Designing a nanobody against an archaeal dephospho-CoA kinase

A tryptophan, in a loop just past a helix, is the most distinctive residue of this site on an archaeal GTP-dependent dephospho-CoA kinase. Around it lie charged side chains, small hydrophobic ones and a second helix. The binder is a nanobody, with three variable loops (CDR1 to CDR3) on a framework. All structures here are computed, and computation, not measurement, decides whether a replacement strengthens, weakens or preserves binding.

Target: MGRKLVLTNSLRARLKEPLGELIRGEPEEVFELLKERVRDRKLITVGDVVTSNALRFGLKPWVAIVDGKAMRRPVEGTQELQVAWDRVLRLSNQPSTISGEAWSTIGSALRSGDTLVLVDGEEDLLTLVAVLCAPEGSVVIYGQPGEGVVLVEVSSSTKKAFREIVSSMRQVES

Starting nanobody: DVQLQASGGGSVQAGGSLRLSCVASQNLSSFIAIGWYRQVPGSQRERVALIYRDNLFYAGSVEGRFTISRDNAKNSIYLQMNNLKPEDSAVYYCRANNRNSYWGQGTQVTVSS

Co-folded model of the target and the binder:
Amino acid sequence: MGRKLVLTNSLRARLKEPLGELIRGEPEEVFELLKERVRDRKLITVGDVVTSNALRFGLKPWVAIVDGKAMRRPVEGTQELQVAWDRVLRLSNQPSTISGEAWSTIGSALRSGDTLVLVDGEEDLLTLVAVLCAPEGSVVIYGQPGEGVVLVEVSSSTKKAFREIVSSMRQVES
Amino acid sequence: DVQLQASGGGSVQAGGSLRLSCVASQNLSSFIAIGWYRQVPGSQRERVALIYRDNLFYAGSVEGRFTISRDNAKNSIYLQMNNLKPEDSAVYYCRANNRNSYWGQGTQVTVSS
């Protein structure tokens, strides 16, 4: 297994700031704007609410990373969200961490596309993995609670900045 | 058990149109998702159109040219394909999902230039 990365307190404070462009507004307004921003690019969503809203407002994520806790039904019992994707992968990820297996699992999802990654645990930090593994030109979005949606355009410069963030996390042997 | 019977394929010149049909053995309202896929021999299947609940989604390569629809009274799923291109040539499969996934047997579409 790969090494586990653990969030430090100082990095946690930094990550409360949006990692990209914050698009404020009600979900309907936000997702209408997102249709133009995404167009024919690959869309990756991280988080249950942003994923559900994307589908609701007519945007199908190419890859979605969710933990299933905010969905209307339990992940195992619903199956309803899962049928929007051709493949479902499962990943365990403890709170405030990036598990060593996250890189291979999310990397696999982003090589194939049309994949839902179901996370047992917490998916918040997996935005970092998604940006680093996604093809350049992709768009990654996640929710900013109480404010709106954050959009990250995947480029060599955003990957460089995100690698710096990941390199400041603490490595732990499991 | 659910059965899906796909039909409507054929040969057409580039720029032409075809309408694919898929008849389900049970009520379409029992499915959460209904889609059309295509496959060229030796390649992975590609989803070209999806109805997920009340939302329609299309692959970028077919957006604006293909329209997925359904007729609940006839238990039928359709794919209207307009402005066909040689690269649209493939076997087309319908798919329907509830808790399980069901596939039609496929129908060949051949577009000649």

Numbering runs sequentially along each chain and follows no antibody scheme. Each mutant is made from the current lead, initially the starting nanobody, and compared with it. Replacements are always in the binder.

1. Binder Ser30, in CDR1, has no steady contact with the target. Does Ser30 to Asn sacrifice predicted binding strength? Result: No, it is roughly preserved, and the lead stays. Asparagine makes no steady contact either, which probably explains the indifference.

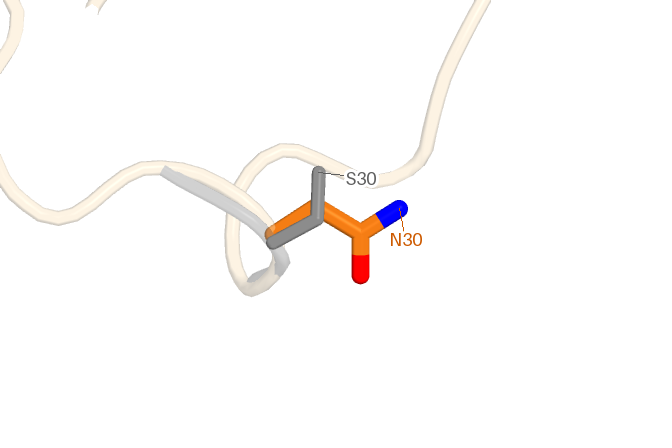
Ser30 to Asn, with no target residue near enough to draw; close-ups show old side chains gray, new ones orange and target residues blue. Throughout, dashed lines are the polar contacts of just the one model drawn; some don't hold up in repeat predictions, and the text doesn't count them.

2. Binder Phe57, in CDR2, rests against target Leu55, Gly58, Leu59 and Lys60. What happens to predicted affinity with Phe57 to Ile? Result: It falls sharply, and no reliable complex emerges. Isoleucine is hydrophobic too, so shape probably matters: a flat ring can lie over the backbone at a glycine, where a branched chain fits poorly.

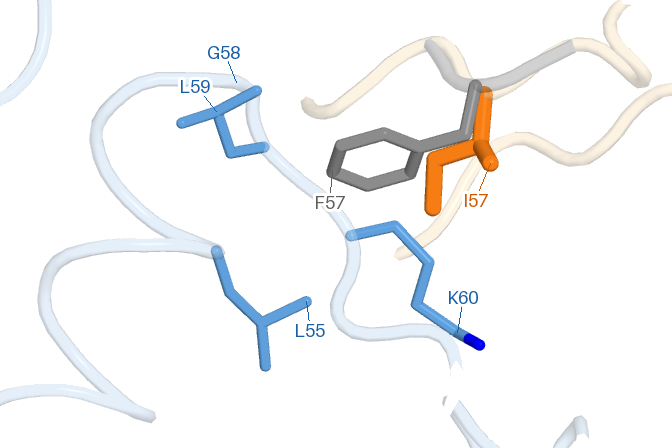
Phe57 to Ile, overlaid on the lead's pose, with target Leu55, Gly58, Leu59 and Lys60.

3. Binder Ile32 (CDR1) contacts target Glu80 and Val83, while Leu50 (CDR2) grazes Ala84. Binder Tyr52 (CDR2) lies against all three and Leu55, and hydrogen-bonds to the Glu80 backbone. Is Ile32 to Leu, Leu50 to Tyr and Tyr52 to Val a predicted improvement? Result: No, a large step backward, with no dependable pose. Losing the well-connected tyrosine is a plausible cause, but the replacements cannot be separated.

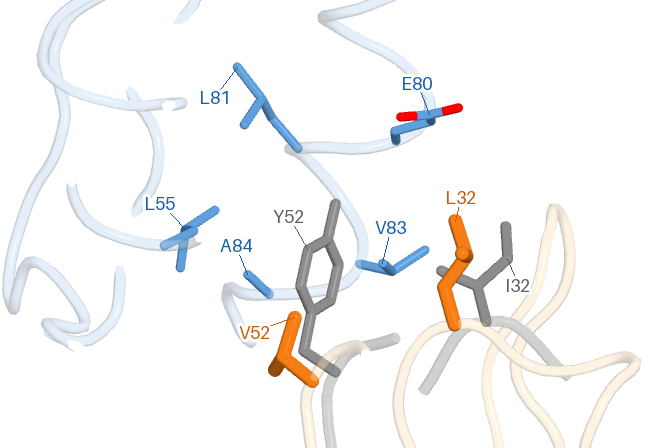
Tyr52 to Val and Ile32 to Leu, with target Leu55, Glu80, Val83 and Ala84.

4. Following Phe57 to Gln, at the ring covering target Leu55 and Gly58 through Lys60, how does the binder compare with the current lead? Result: It is predicted to bind far worse, and its placement is uncertain. A flexible polar chain presumably cannot supply the ring's broad nonpolar face.

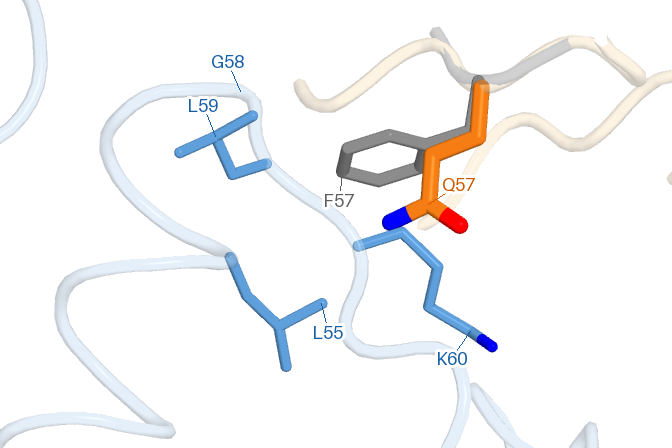
Phe57 to Gln, overlaid on the lead's pose, with target Leu55 and Gly58 through Lys60.

5. Binder Leu50 only brushes target Ala84. Does Leu50 to Phe sacrifice predicted strength? Result: No, strength improves, and this mutant becomes the lead. The ring settles against target Lys60, probably using the hydrocarbon part of its side chain. Elsewhere, binder Tyr37 gains a hydrogen bond and Arg47 a salt bridge to target Asp86, and binder Asn55 bonds to the target's Arg56 backbone. The larger residue may seat the whole interface better.

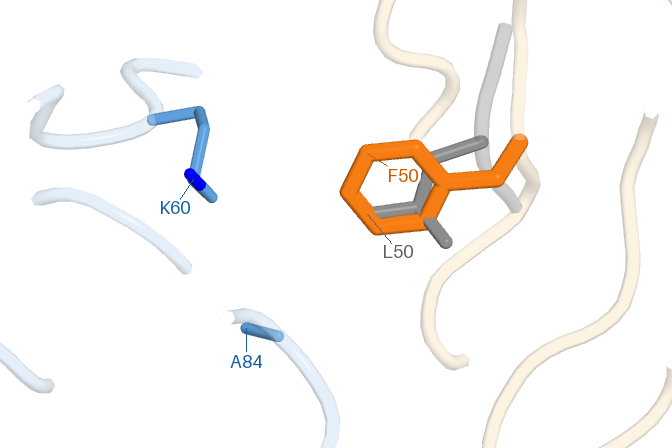
Leu50 to Phe, with target Lys60 and Ala84.

6. In the current lead, binder Tyr52 contacts target Leu55, Glu80 and Ala84 and bonds to the Glu80 backbone. What does Tyr52 to Gly do to predicted affinity? Result: It drops steeply, leaving no credible pose. Glycine removes a side chain spanning two target helices and may also loosen CDR2.

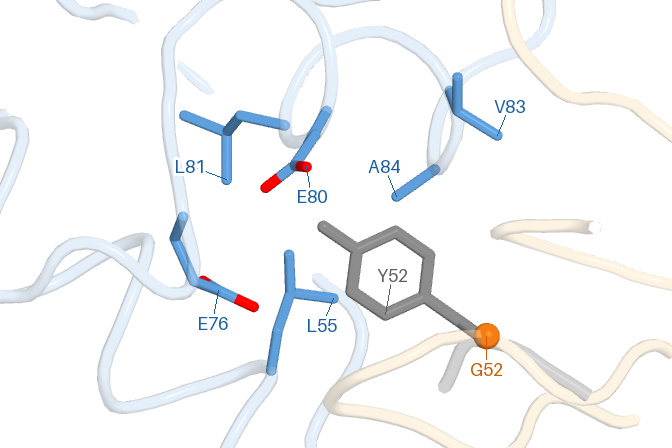
Tyr52 to Gly, overlaid on the lead's pose, with target Leu55, Glu80 and Ala84.

7. Binder Phe57 covers target Leu55 and Gly58 through Lys60, and Arg99, in CDR3, hydrogen-bonds to target Gln79. Is Phe57 to Tyr with Arg99 to Ser expected to improve on the lead? Result: No, a step backward. Tyrosine bonds to the Leu55 backbone but keeps its packing only with Gly58 and Lys60, while serine makes no steady contact. Either loss could be responsible.

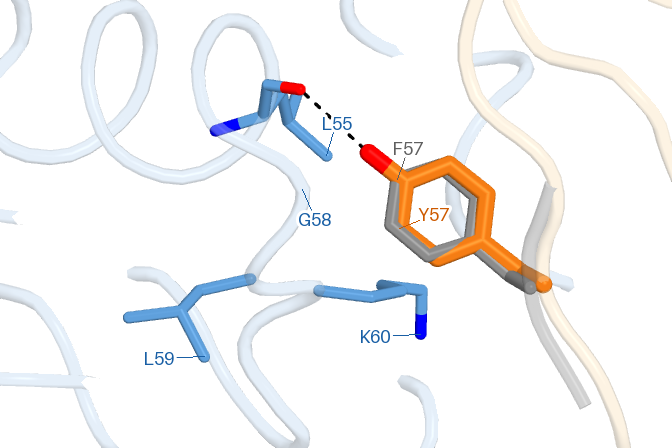
Phe57 to Tyr, with target Leu55, Gly58, Leu59 and Lys60.

8. In CDR3, binder Asn98 skims target Val83 and Arg99 bonds to Gln79. Following Asn98 to Phe and Arg99 to Tyr, how does the binder compare? Result: It is predicted to bind better and becomes the lead. Tyrosine lies against Gln79, phenylalanine still only skims Val83, and binder Ala33 regains a contact with Val83 that the starting design had. Added packing may explain the gain, though neither replacement is tested alone.

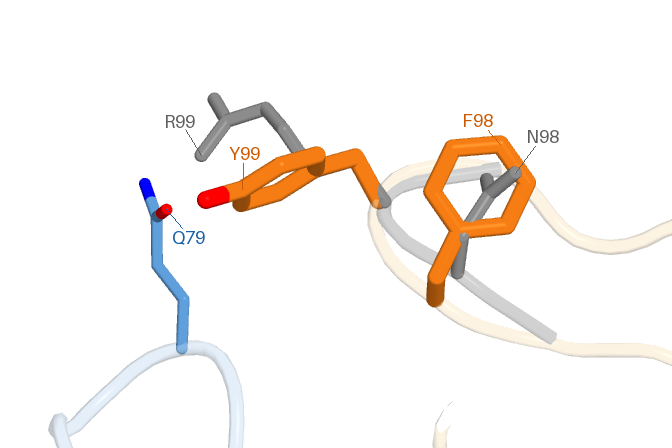
Arg99 to Tyr and Asn98 to Phe, with target Gln79.

9. Binder Asn55, in CDR2, hydrogen-bonds to the backbone of target Leu55 and Arg56. Does Asn55 to Ala sacrifice predicted strength? Result: Yes, strength is lost. Alanine makes only faint contact with Leu55, so the likely cost is two bonds removed with nothing to compensate.

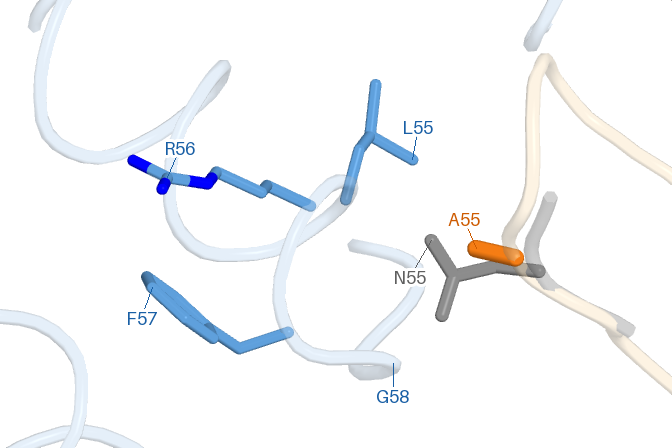
Asn55 to Ala, with target Leu55, Arg56 and Gly58.

10. Binder Ile32 sits against target Glu80 and Val83, and Asn97, in CDR3, also contacts Val83. What happens to predicted affinity with Ile32 to Gly and Asn97 to Tyr? Result: It falls heavily, and no pose is convincing. Glycine may uncover the valine, or the rigid tyrosine may crowd it.

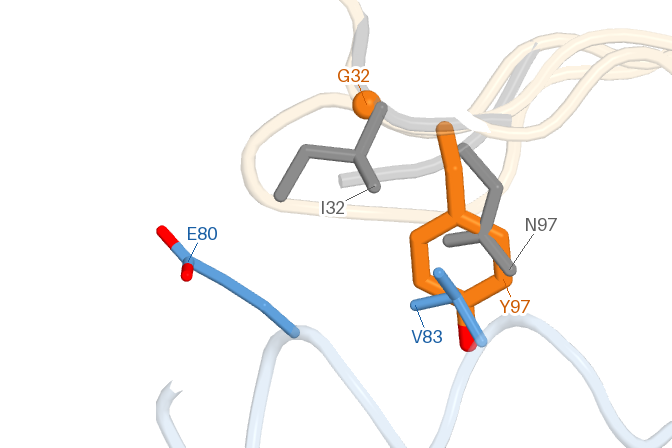
Asn97 to Tyr and Ile32 to Gly, overlaid on the lead's pose, with target Glu80 and Val83.

11. Binder Asn55 and Phe57 hold the target between Leu55 and Lys60, while Asn97 touches Val83. Is Asn55 to Ser, Phe57 to Ser and Asn97 to Gly a predicted improvement? Result: No, a major setback, without a reliable complex. All three side chains shrink. Earlier mutants make the missing ring a strong suspect, though the others may contribute.

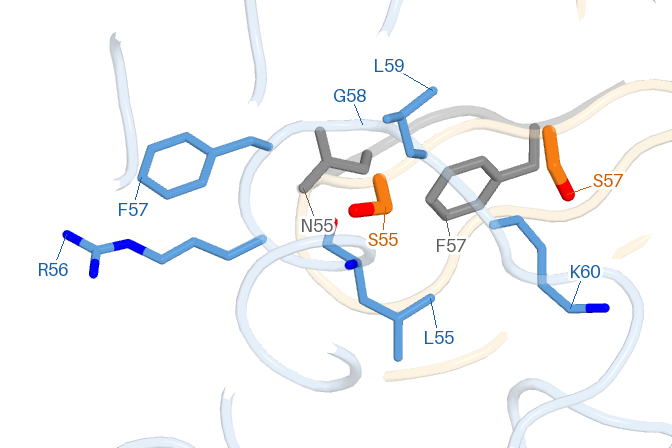
Phe57 to Ser and Asn55 to Ser, overlaid on the lead's pose, with target Leu55 through Lys60.

12. Binder Phe57 still rests on target Leu55, Gly58, Leu59 and Lys60. Following Phe57 to Tyr alone, how does the binder compare with the current lead? Result: It is predicted to bind much worse. Tyrosine packs against Gly58 through Lys60 and bonds to the Leu55 backbone, but binder Asn55 loses its bond to target Arg56. The hydroxyl may disturb a close fit, although these modest shifts hardly explain so large a drop.

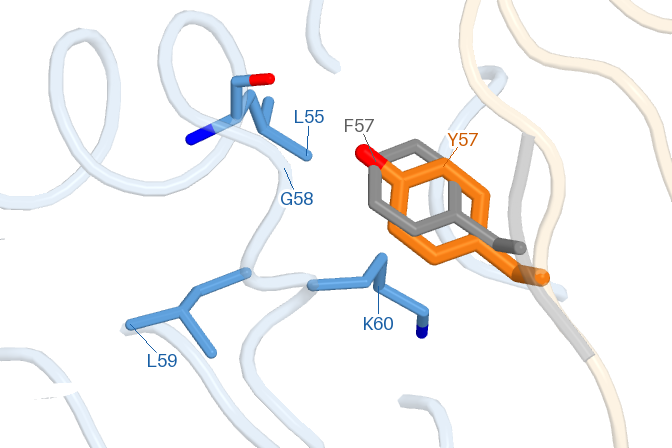
Phe57 to Tyr, with target Leu55, Gly58, Leu59 and Lys60.

13. Binder Ile32 contacts target Glu80 and Val83, Arg53 (CDR2) forms a salt bridge with Glu80, and Tyr99 lies against Gln79. Do Ile32 to Phe, Arg53 to Phe and Tyr99 to Arg sacrifice predicted strength? Result: Yes, a great deal. Phe32 reaches only Glu80, Phe53 meets target Arg56, and Arg99 makes a backbone hydrogen bond with Glu80. The salt bridge is gone, binder Tyr37 leaves Asp86, and Tyr52 loses its hydrogen bond. Binder Ala33, Arg47 and Phe50 gain packing, but the interface seems to have shifted at the expense of its polar anchors.

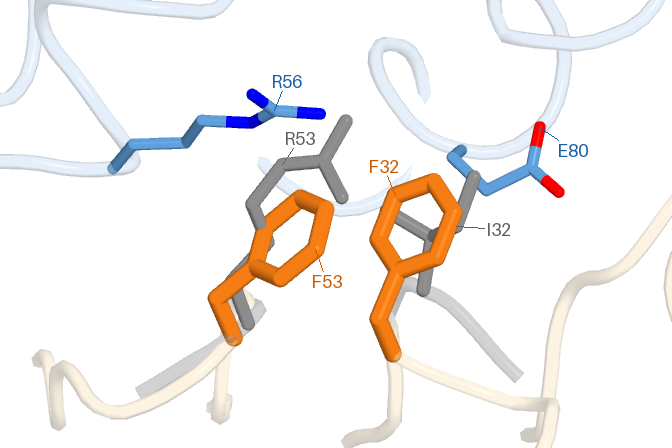
Ile32 to Phe and Arg53 to Phe, with the old binder overlaid on the new pose, beside target Arg56 and Glu80.

14. Binder Tyr52 contacts target Leu55, Glu80, Val83 and Ala84 and bonds to the Glu80 backbone. What happens to predicted affinity with Tyr52 to Ala? Result: It plunges, with no trustworthy pose. Alanine is less flexible than glycine yet also fails, suggesting that the tyrosine's packing and hydrogen bond are what count.

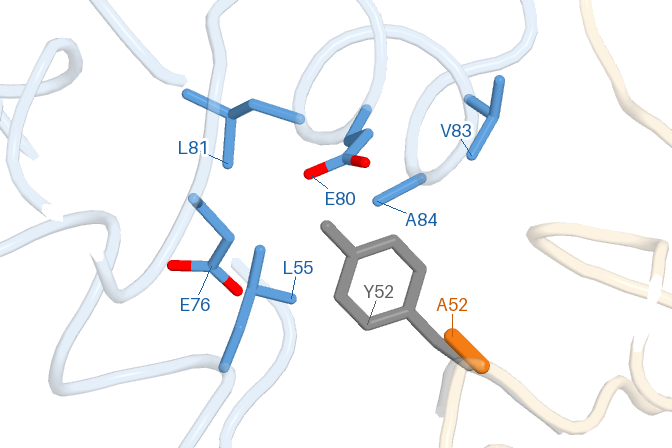
Tyr52 to Ala, overlaid on the lead's pose, with target Leu55, Glu80, Val83 and Ala84.

15. Binder Ile32 touches target Glu80 and Val83, Asn55 bonds to the backbone of Leu55 and Arg56, and Phe57 covers the adjoining loop. Is Ile32 to Phe, Asn55 to Tyr and Phe57 to Asn expected to be an improvement? Result: No, a long step backward, with the binder's position unresolved. Rings added elsewhere apparently cannot stand in for Phe57, and may cause crowding themselves.

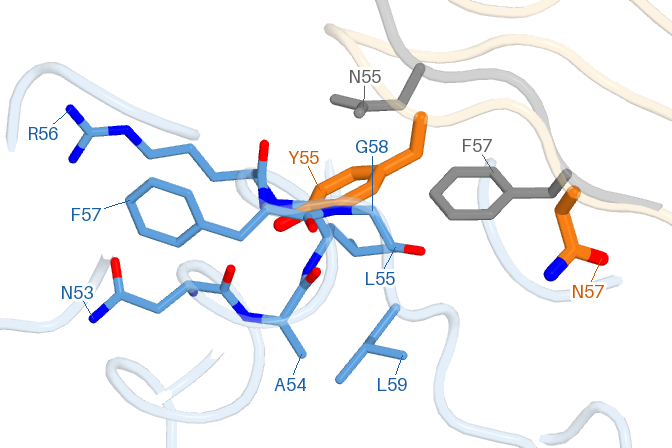
Asn55 to Tyr and Phe57 to Asn, overlaid on the lead's pose, with target Leu55 through Leu59.

16. Binder Asn55 bonds to the backbone of target Leu55 and Arg56, Asn97 contacts Val83, and Tyr99 rests on Gln79. Following Asn55 to Val, Asn97 to Arg and Tyr99 to Lys, how does the binder compare? Result: It is predicted to bind better and becomes the lead. Arg97 keeps the Val83 contact, hydrogen-bonds to the backbone of Val83 and Trp85, and forms a salt bridge with Asp86. Val55 and Lys99 touch the target only lightly, while binder Arg53 adds packing against Glu80. Arginine's long reach and positive charge plausibly outweigh the lost contacts, but no mutant isolates its effect.

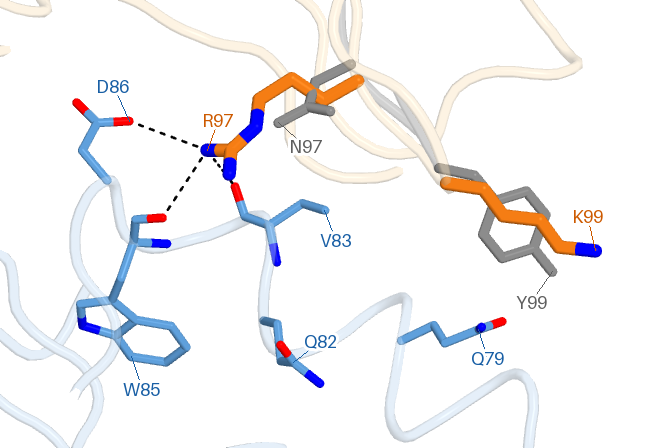
Asn97 to Arg and Tyr99 to Lys, with target Gln79, Val83, Trp85 and Asp86.

This last mutant is the best overall, with a confidently modelled interface and far better predicted binding than the start. It carries Leu50 to Phe, Asn55 to Val, Asn97 to Arg, Asn98 to Phe and Arg99 to Lys.

Final nanobody: DVQLQASGGGSVQAGGSLRLSCVASQNLSSFIAIGWYRQVPGSQRERVAFIYRDVLFYAGSVEGRFTISRDNAKNSIYLQMNNLKPEDSAVYYCRARFKNSYWGQGTQVTVSS

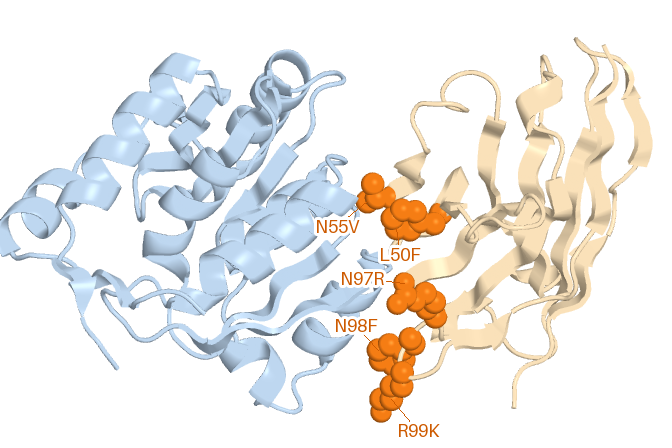
The final complex, target pale blue and binder pale orange, with side chains that differ from the start as orange spheres.

The predictions favor an aromatic core in CDR2: Tyr52 across the two target helices, Phe57 over target Leu55 and the following loop, and Phe50 against Lys60. They also favor positive charge facing the target's acids, with binder Arg47, Arg95 and Arg97 at Asp86, Arg47 also at Asp114, and Arg53 at Glu80. Binder Tyr37 adds a hydrogen bond to Asp86. Ile32 and Ala33 give target Val83 nonpolar cover, and Phe98 ends up against Glu80.

Binder positions 55 and 99 appear more negotiable, provided lost contacts are repaid elsewhere. The predictions argue against shrinking Tyr52 or replacing Phe57, even with tyrosine. Every mutant altering Ile32 also fares badly, though always alongside other replacements.